The target was a SnoaL-like domain protein from Rhodobacterales. Its binding site combined a helical face, neighbouring loops and several strand residues, and the binder was a helical miniprotein of 63 residues.

Target sequence: MHSLTGAFAAALSLATASLALADPASNSAKGAHAAYLAAINSNDLTQFLETVTDDIVFIAPDSPVMSGKGEVGPWVAGYFAAVETHWDKRSEEFVVSGGWAFERYAYVATDTMRESGETLTSTGHGVNIYRLEDDGVWRVARDIWVSGPVAQQEVSLLAGCAGGVGPC

Starting binder sequence: MSALRAAFRAFLDYYERNASDSPYLRDLLERTPADDEESVAAFFARFFGERGRRLVRRLLRRR

Predicted starting complex, target first:
């Protein structure tokens, strides 16, 4: 029989730290999913970077693998400057194990070009890996996705429009 | 300034402020003159993959 060490003392510190910050991140893996999605949809780079680990890895369709905030940050900064992006995601599978979690998701991403107001819609599937970090906050450590078709009912539900595509 | 060059400027501003140490990005950026729209478009098409190619096509489309 072994007791957990000073984890409970750290929990008191975390409660104080939570009150001191504008916090897009969460104290649970499912909360980190929600915070990450909200941060993407805020189109705010600073909020986005607070939801990912320092060693974040992005693997996006037909892009070079990007490791660390030094590569992911500029990518996201450029993207938010070009478009206003909105992602709808549905967890297809979500598993938490200790300080790690993985999620398999379907997505619809709608990008509105800032110059023209035109929209582009992308769909696909991906995997997020979450990690509980030393400060007690869960963050996204990996985001790996592929573009491709999603089920028609998933597109309707994810896009927020009953029965398919079109203006809502 | 076009939206594409504005996006590239935002990319560069973040990259420079954070002292990024990516040899891949450094090499790619050395080949991308910021005042040449075709070079910037090629950068986004290459670096952002499928989404970049779609974005570049829409931003450069004439009507």
């Amino acid at each position: 029989m072994h007791s957990l060490t000073g984890a409970f003392a750290a929990a008191l510190s975390l409660a104080t730290a939570s009150l001191a910050l504008a916090d897009p991140a969460s104290n649970s893996a499912k909360g980190a999913h929600a915070a990450y999605l909200a941060a993407i949809n805020s189109n705010d780079l600073t909020q986005f970077l607070e939801t990912v680990t320092d060693d974040i890895v992005f693997i996006a369709p037909d892009s070079p693998v990007m490791s660390g905030k030094g590569e992911v940050g500029p990518w996201v900064a450029g993207y938010f400057a070009a478009v206003e992006t909105h992602w709808d995601k549905r967890s297809e599978e979500f598993v938490v194990s200790g300080g790690w979690a993985f999620e398999r998701y379907a997505y619809v991403a709608t990008d509105t070009m800032r110059e023209s107001g035109e929209t582009l819609t992308s769909t696909g599937h991906g995997v997020n890996i979450y990690r509980l970090e030393d400060d007690g906050v869960w963050r996204v450590a990996r985001d790996i996705w592929v573009s491709g078709p999603v089920a028609q009912q998933e597109v309707s539900l994810l896009a927020g429009c009953a029965g398919g595509v079109g203006p809502c | 300034m076009s939206a594409l060059r504005a996006a590239f400027r935002a990319f560069l501003d973040y990259y420079e402020r954070n002292a990024s140490d990516s040899p891949y990005l450094r090499d790619l950026l050395e080949r991308t003159p910021a005042d040449d729209e075709e070079s910037v478009a090629a950068f986004f098409a290459r670096f952002f993959g499928e989404r970049g190619r779609r974005l570049v096509r829409r931003l450069l489309r004439r009507r």

All structures and outcomes here were computed, and none was checked by experiment. Each variant was compared with the baseline, the best design up to that point.

Variant 1 changed A to I at position 7, E to D at position 50 and R to M at position 58, and it ranked lower. In the starting binder, A7 had touched target A82, E50 had hydrogen bonded to target S147, and R58 had lain against target M113 and L120 while bonding to the T119 backbone. The variant could not be placed reliably, so its new contacts were unknown.

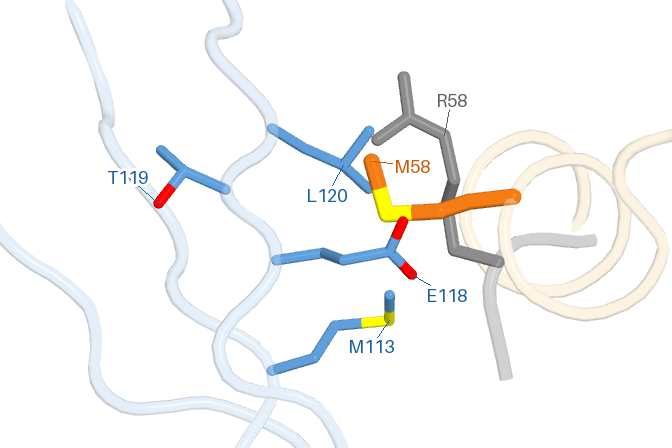
R to M at position 58 near target M113, E118, T119 and L120, with the old side chain gray, the new one orange and target residues blue. Each close-up shows one of several predicted models, with close polar atoms joined by dashes; the text goes by what most predictions agree on, which may be fewer bonds.

Variant 2, R to K at position 54, ranked about level with the baseline. Arginine had rested on target L120 and hydrogen bonded to the T121 backbone, whereas lysine only grazed L120 and S122. A new backbone hydrogen bond between binder E50 and target P61 may have offset this, but the substitution was not kept.

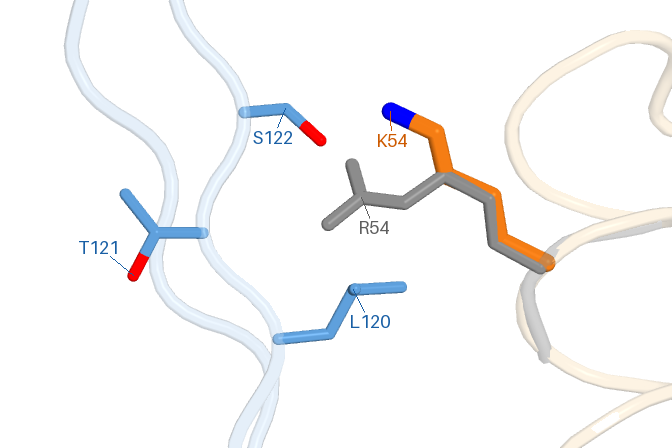
R to K at position 54, beside target L120, T121 and S122.

Variant 3 combined F to I at position 47, R to E at position 51 and R to N at position 53. It was predicted to bind far worse, with no dependable pose. Binder F47 had packed against target M66 and W75, while R51 and R53 had formed salt bridges with target D111 and D62, respectively. Losing both bridges and putting an acid near D111 may have been costly.

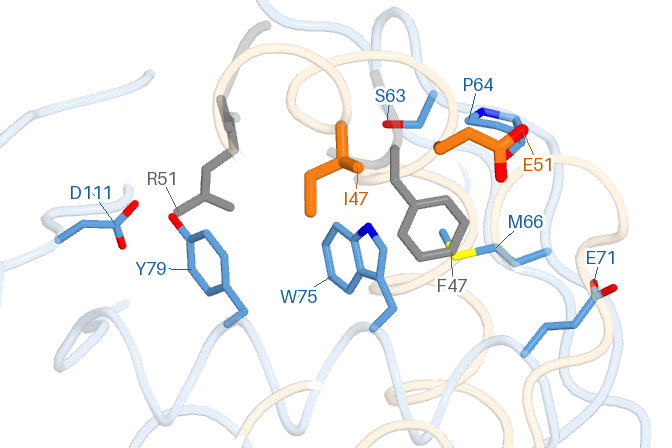
R to E at position 51 and F to I at position 47, laid onto the earlier pose near target M66, W75, Y79 and D111.

Variant 4, L to I at position 55, ranked higher and became the baseline. Leucine had contacted target M113, and isoleucine reached V83 as well. Branching closer to the backbone apparently fitted this nonpolar patch better.

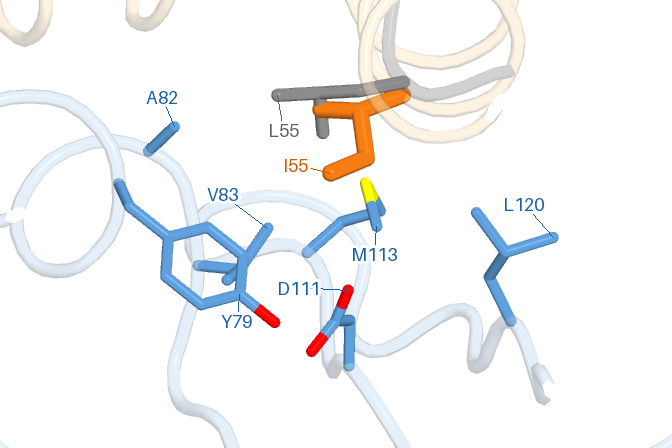
L to I at position 55, near target V83 and M113.

Predicted binding worsened in variant 5, with S to K at position 20 and I to V at position 55. Binder S20 had hydrogen bonded to the backbone of target G70, a close approach that a long lysine might not reproduce. Valine may also have been too short to span target V83 and M113, though the uncertain pose left both ideas untested.

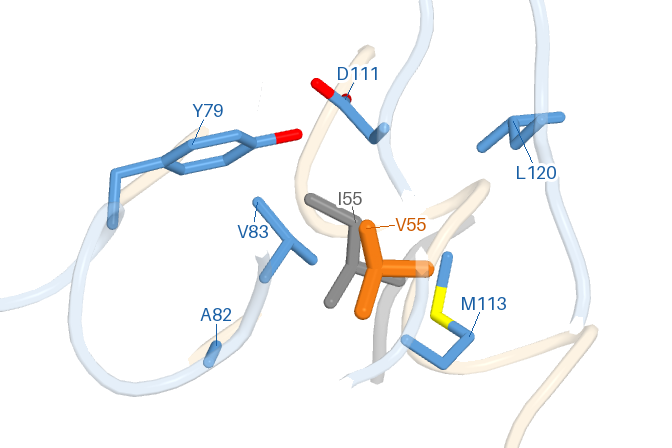
I to V at position 55, near target V83 and M113.

Variant 6 carried F to I at position 48 and R to V at position 54, and ranked far lower. Binder F48 had sat against the rings of target W75 and Y79, and R54 had hydrogen bonded to target T121 and S122. No trustworthy complex emerged, perhaps because these branched aliphatic side chains offered neither a flat ring nor a polar tip.

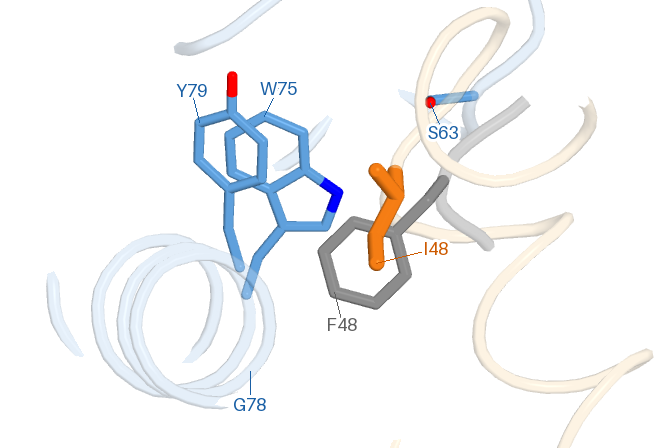
F to I at position 48, beside target W75 and Y79.

Variant 7, with Y to L at position 15, F to I at position 48 and R to L at position 51, was predicted to bind far worse. Binder Y15 had touched target P74, and R51 had bonded to target Y79 and D111, which a leucine side chain cannot do. The pose was again unreliable, and the shared isoleucine at position 48 was suspect without being isolated.

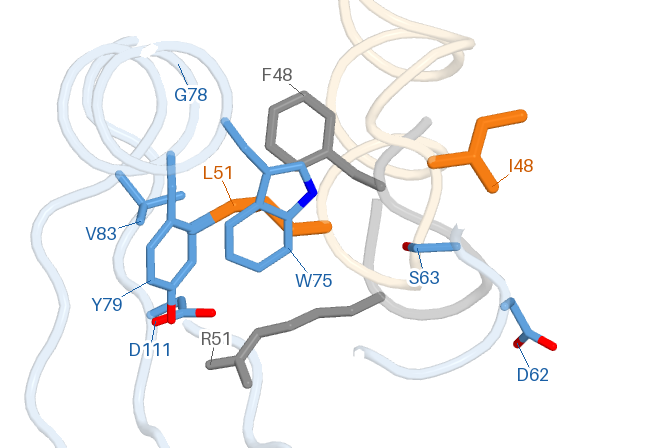
R to L at position 51 and F to I at position 48, near target W75, Y79 and D111.

A lower ranking followed E to R at position 50 and R to M at position 53 in variant 8. Binder E50 had sat near the like charge of target D62, so arginine might have seemed helpful. However, methionine could not keep binder R53's salt bridge to that aspartate, a possible reason why no convincing pose was found.

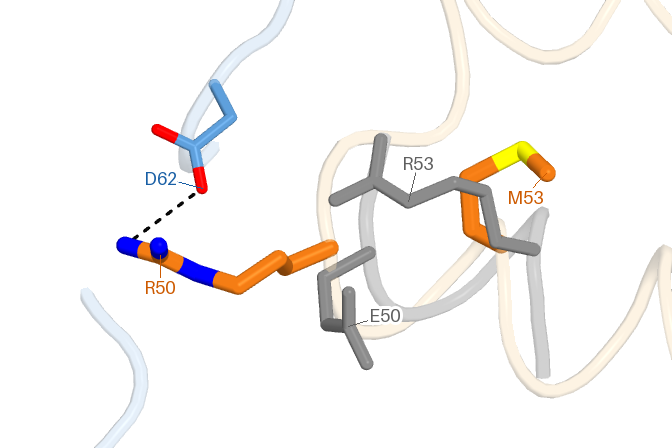
E to R at position 50 and R to M at position 53, near target D62.

Variant 9 introduced F to H at position 48, R to Q at position 51 and R to A at position 58. It was predicted to bind far better and became the baseline. Histidine kept a ring against target W75 and Y79 and added hydrogen bonds to their backbones, which may explain the gain. Glutamine gave up the salt bridge to target D111 and made only light contacts, while alanine kept target L120 but lost M113 and the E118 salt bridge. Those two arginines were dispensable here, although no single substitution could take the credit.

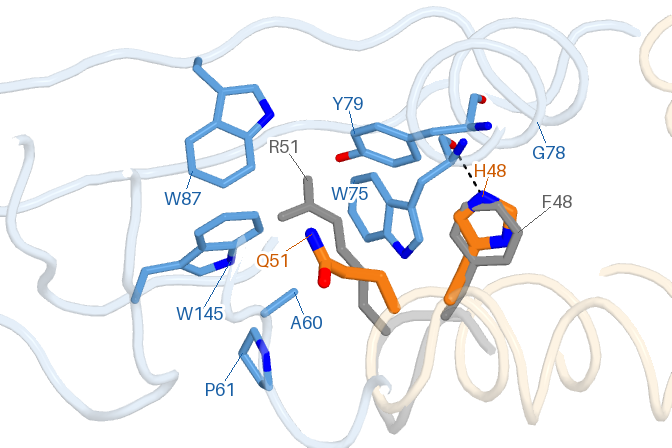
R to Q at position 51 and F to H at position 48, near target P61, W75, Y79 and W87.

Variant 10, A to N at position 19 and Y to L at position 24, ranked higher, and both substitutions were carried forward. Binder position 19 had no lasting target contact before or after. Leucine retained tyrosine's contact with target P64 and added E71, as did its binder neighbour L25, suggesting that the smaller side chain let this helix settle more snugly.

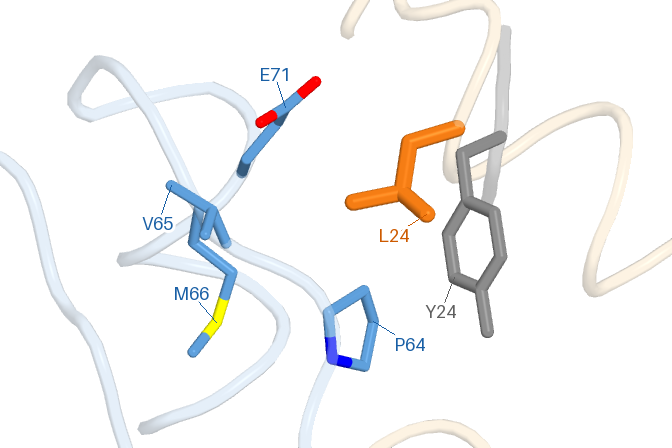
Y to L at position 24, near target P64 and E71.

In variant 11, R to A at position 54 and I to T at position 55 made predicted binding far worse. Binder R54 had only brushed the target strand, but I55 had packed against target Y79, V83 and M113. The smaller, polar threonine was therefore the likelier cause, though there was no reliable pose to confirm it.

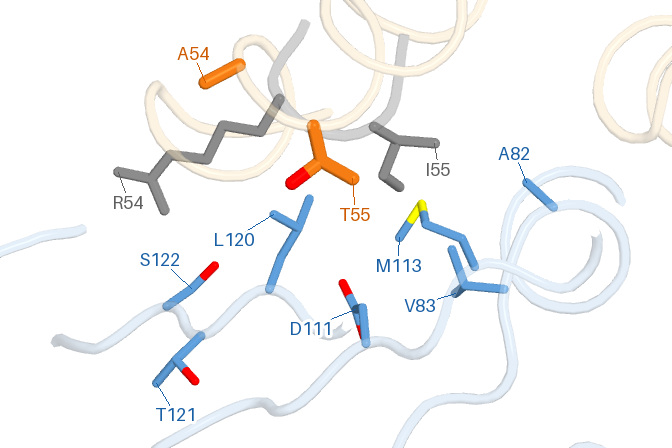
I to T at position 55 and R to A at position 54, laid onto the earlier pose near target V83, M113, L120 and S122.

Variant 12 changed F to I at position 11 and Y to T at position 15. It ranked higher and became the baseline. Phenylalanine had contacted target P74, and isoleucine touched G78 too, while position 15 merely skimmed P74 with either residue. Less bulk may have suited this proline and glycine surface, and elsewhere binder I55 gained contact with target A82.

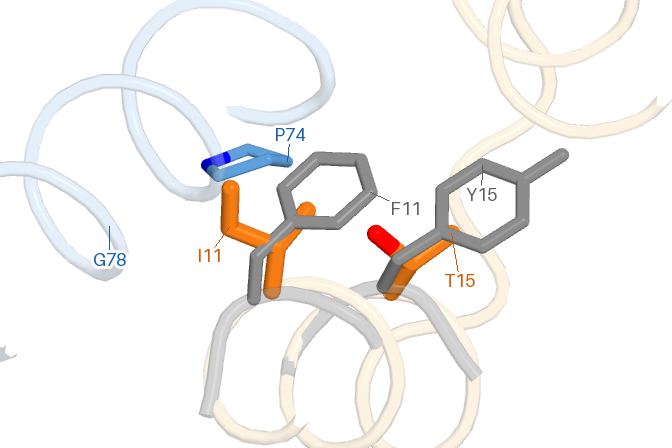
F to I at position 11 and Y to T at position 15, beside target P74 and G78.

Predicted binding was essentially unchanged in variant 13, E to R at position 38. Neither side chain made sustained contact with the target, which probably explained why the charge reversal mattered so little. The baseline stood.

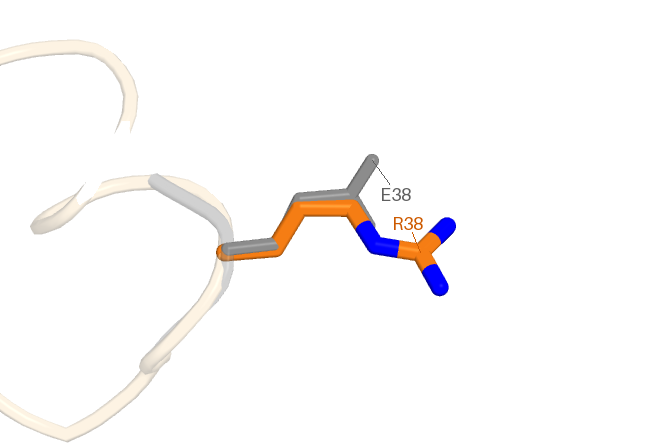
E to R at position 38, with no target residue close enough to draw.

Variant 14, L to Y at position 24, ranked far lower. This reversal replaced the leucine lying against target P64 and E71, and the complex could no longer be modelled with confidence. Earlier baselines had accommodated tyrosine, so its bulk seemingly became a problem in the context of the other substitutions.

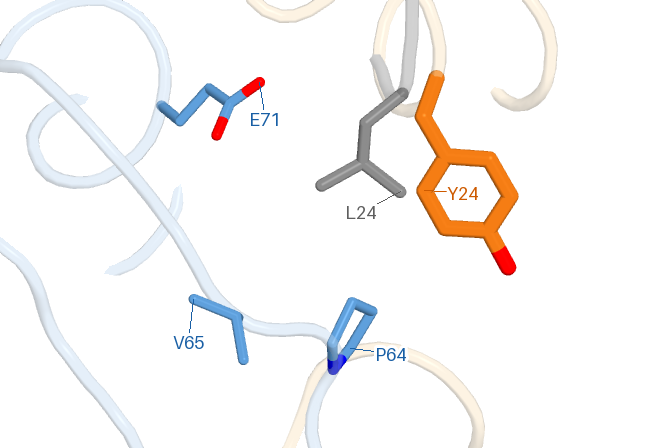
L to Y at position 24, laid onto the earlier pose near target P64, V65 and E71.

Variant 15 made three substitutions, T to V at position 32, P to D at position 33 and A to S at position 45, and was predicted to bind far worse. None of these positions had consistently touched the target, and afterwards only the valine grazed target P74. Yet the pose shifted, and binder A3 and A7 lost target E115 and A82, respectively. Altering the binder's loop, including its rigid proline, may have disturbed the arrangement of its helices.

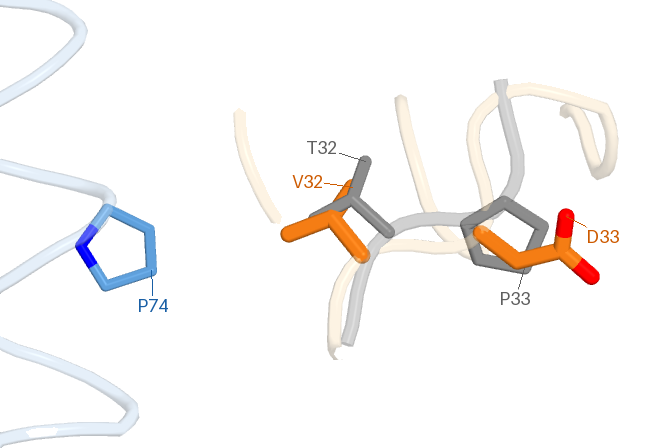
T to V at position 32 and P to D at position 33 near target P74, with the old binder laid onto the new pose.

Variant 16 ranked far lower with Y to V at position 14, Q to I at position 51 and R to S at position 54. Binder Y14 had covered target L45, L49, G73, P74 and A77, a surface probably too broad for valine. Binder Q51 had by then formed a hydrogen bond to target D111, which isoleucine could not supply, and R54 had rested on target S122. The pose was too uncertain to separate these effects.

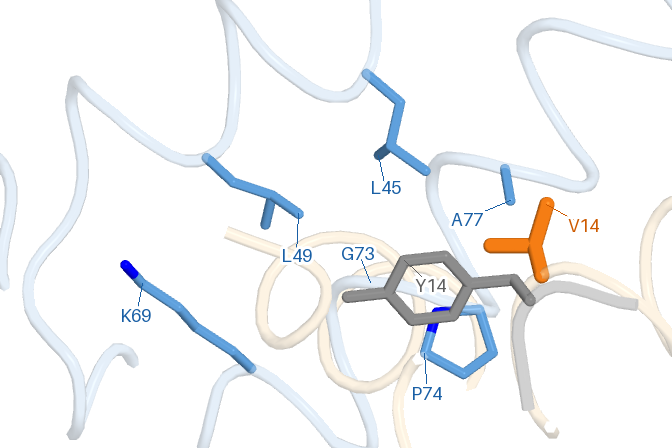
Y to V at position 14, laid onto the earlier pose near target L45, L49, P74 and A77.

Variant 17, F to Y at position 8 and R to S at position 62, ranked about the same and was not adopted. Binder position 8 stayed out of regular contact, and at position 62 a glancing touch on target S116 became an equally light one on E115 and S116.

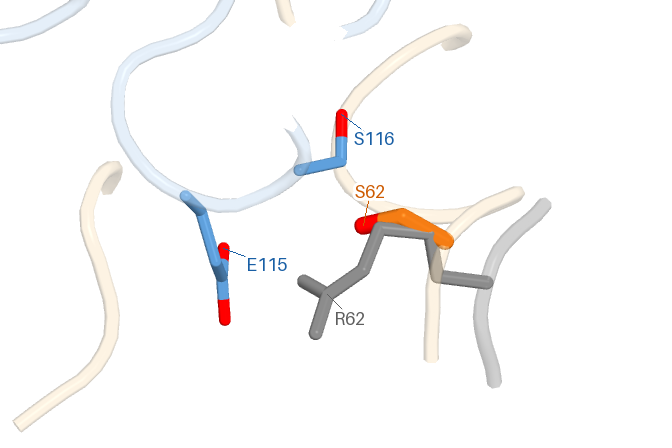
R to S at position 62, near target E115 and S116.

The best design overall was variant 12, which was predicted to bind far better than the start and had a confidently modelled interface. It differed from the start at I11, T15, N19, L24, H48, Q51, I55 and A58.

Final binder sequence: MSALRAAFRAILDYTERNNSDSPLLRDLLERTPADDEESVAAFFARFHGEQGRRIVRALLRRR

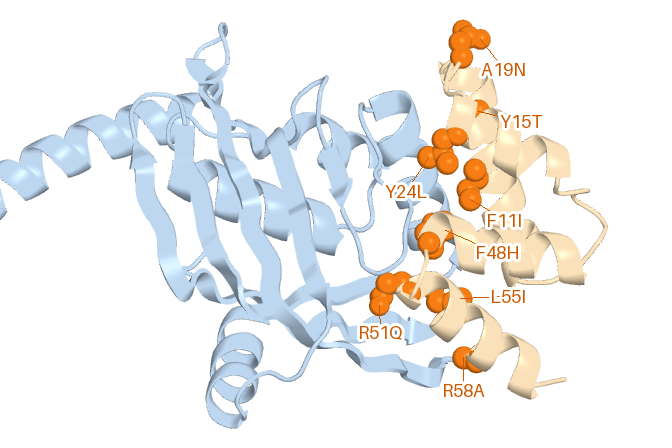
The final complex, with the target pale blue, the binder pale orange and side chains that differ from the start as orange spheres.

For this target, the predictions favored well-fitted nonpolar side chains at binder positions 24 and 55: leucine against target P64 and E71, and isoleucine against target Y79, A82, V83 and M113. Single substitutions supported both. Evidence from combined substitutions also favored I11 over the target's P74 and G78, a broad Y14 reaching its L45 and L49, and F47 and H48 at its W75. The preferred polar contacts joined binder S20 to the target G70 backbone, binder Q51 to target D111, and binder R53 to target D62.

The predictions argued against tyrosine at binder position 24 in the final context and, less decisively, against isoleucine at 48, nonpolar residues at 51, smaller residues at 14 or 55, and losing the positive charge at 53. Positions 8, 38 and 62 appeared tolerant, but the result at positions 32, 33 and 45 warned against assuming that residues outside the interface were free to change.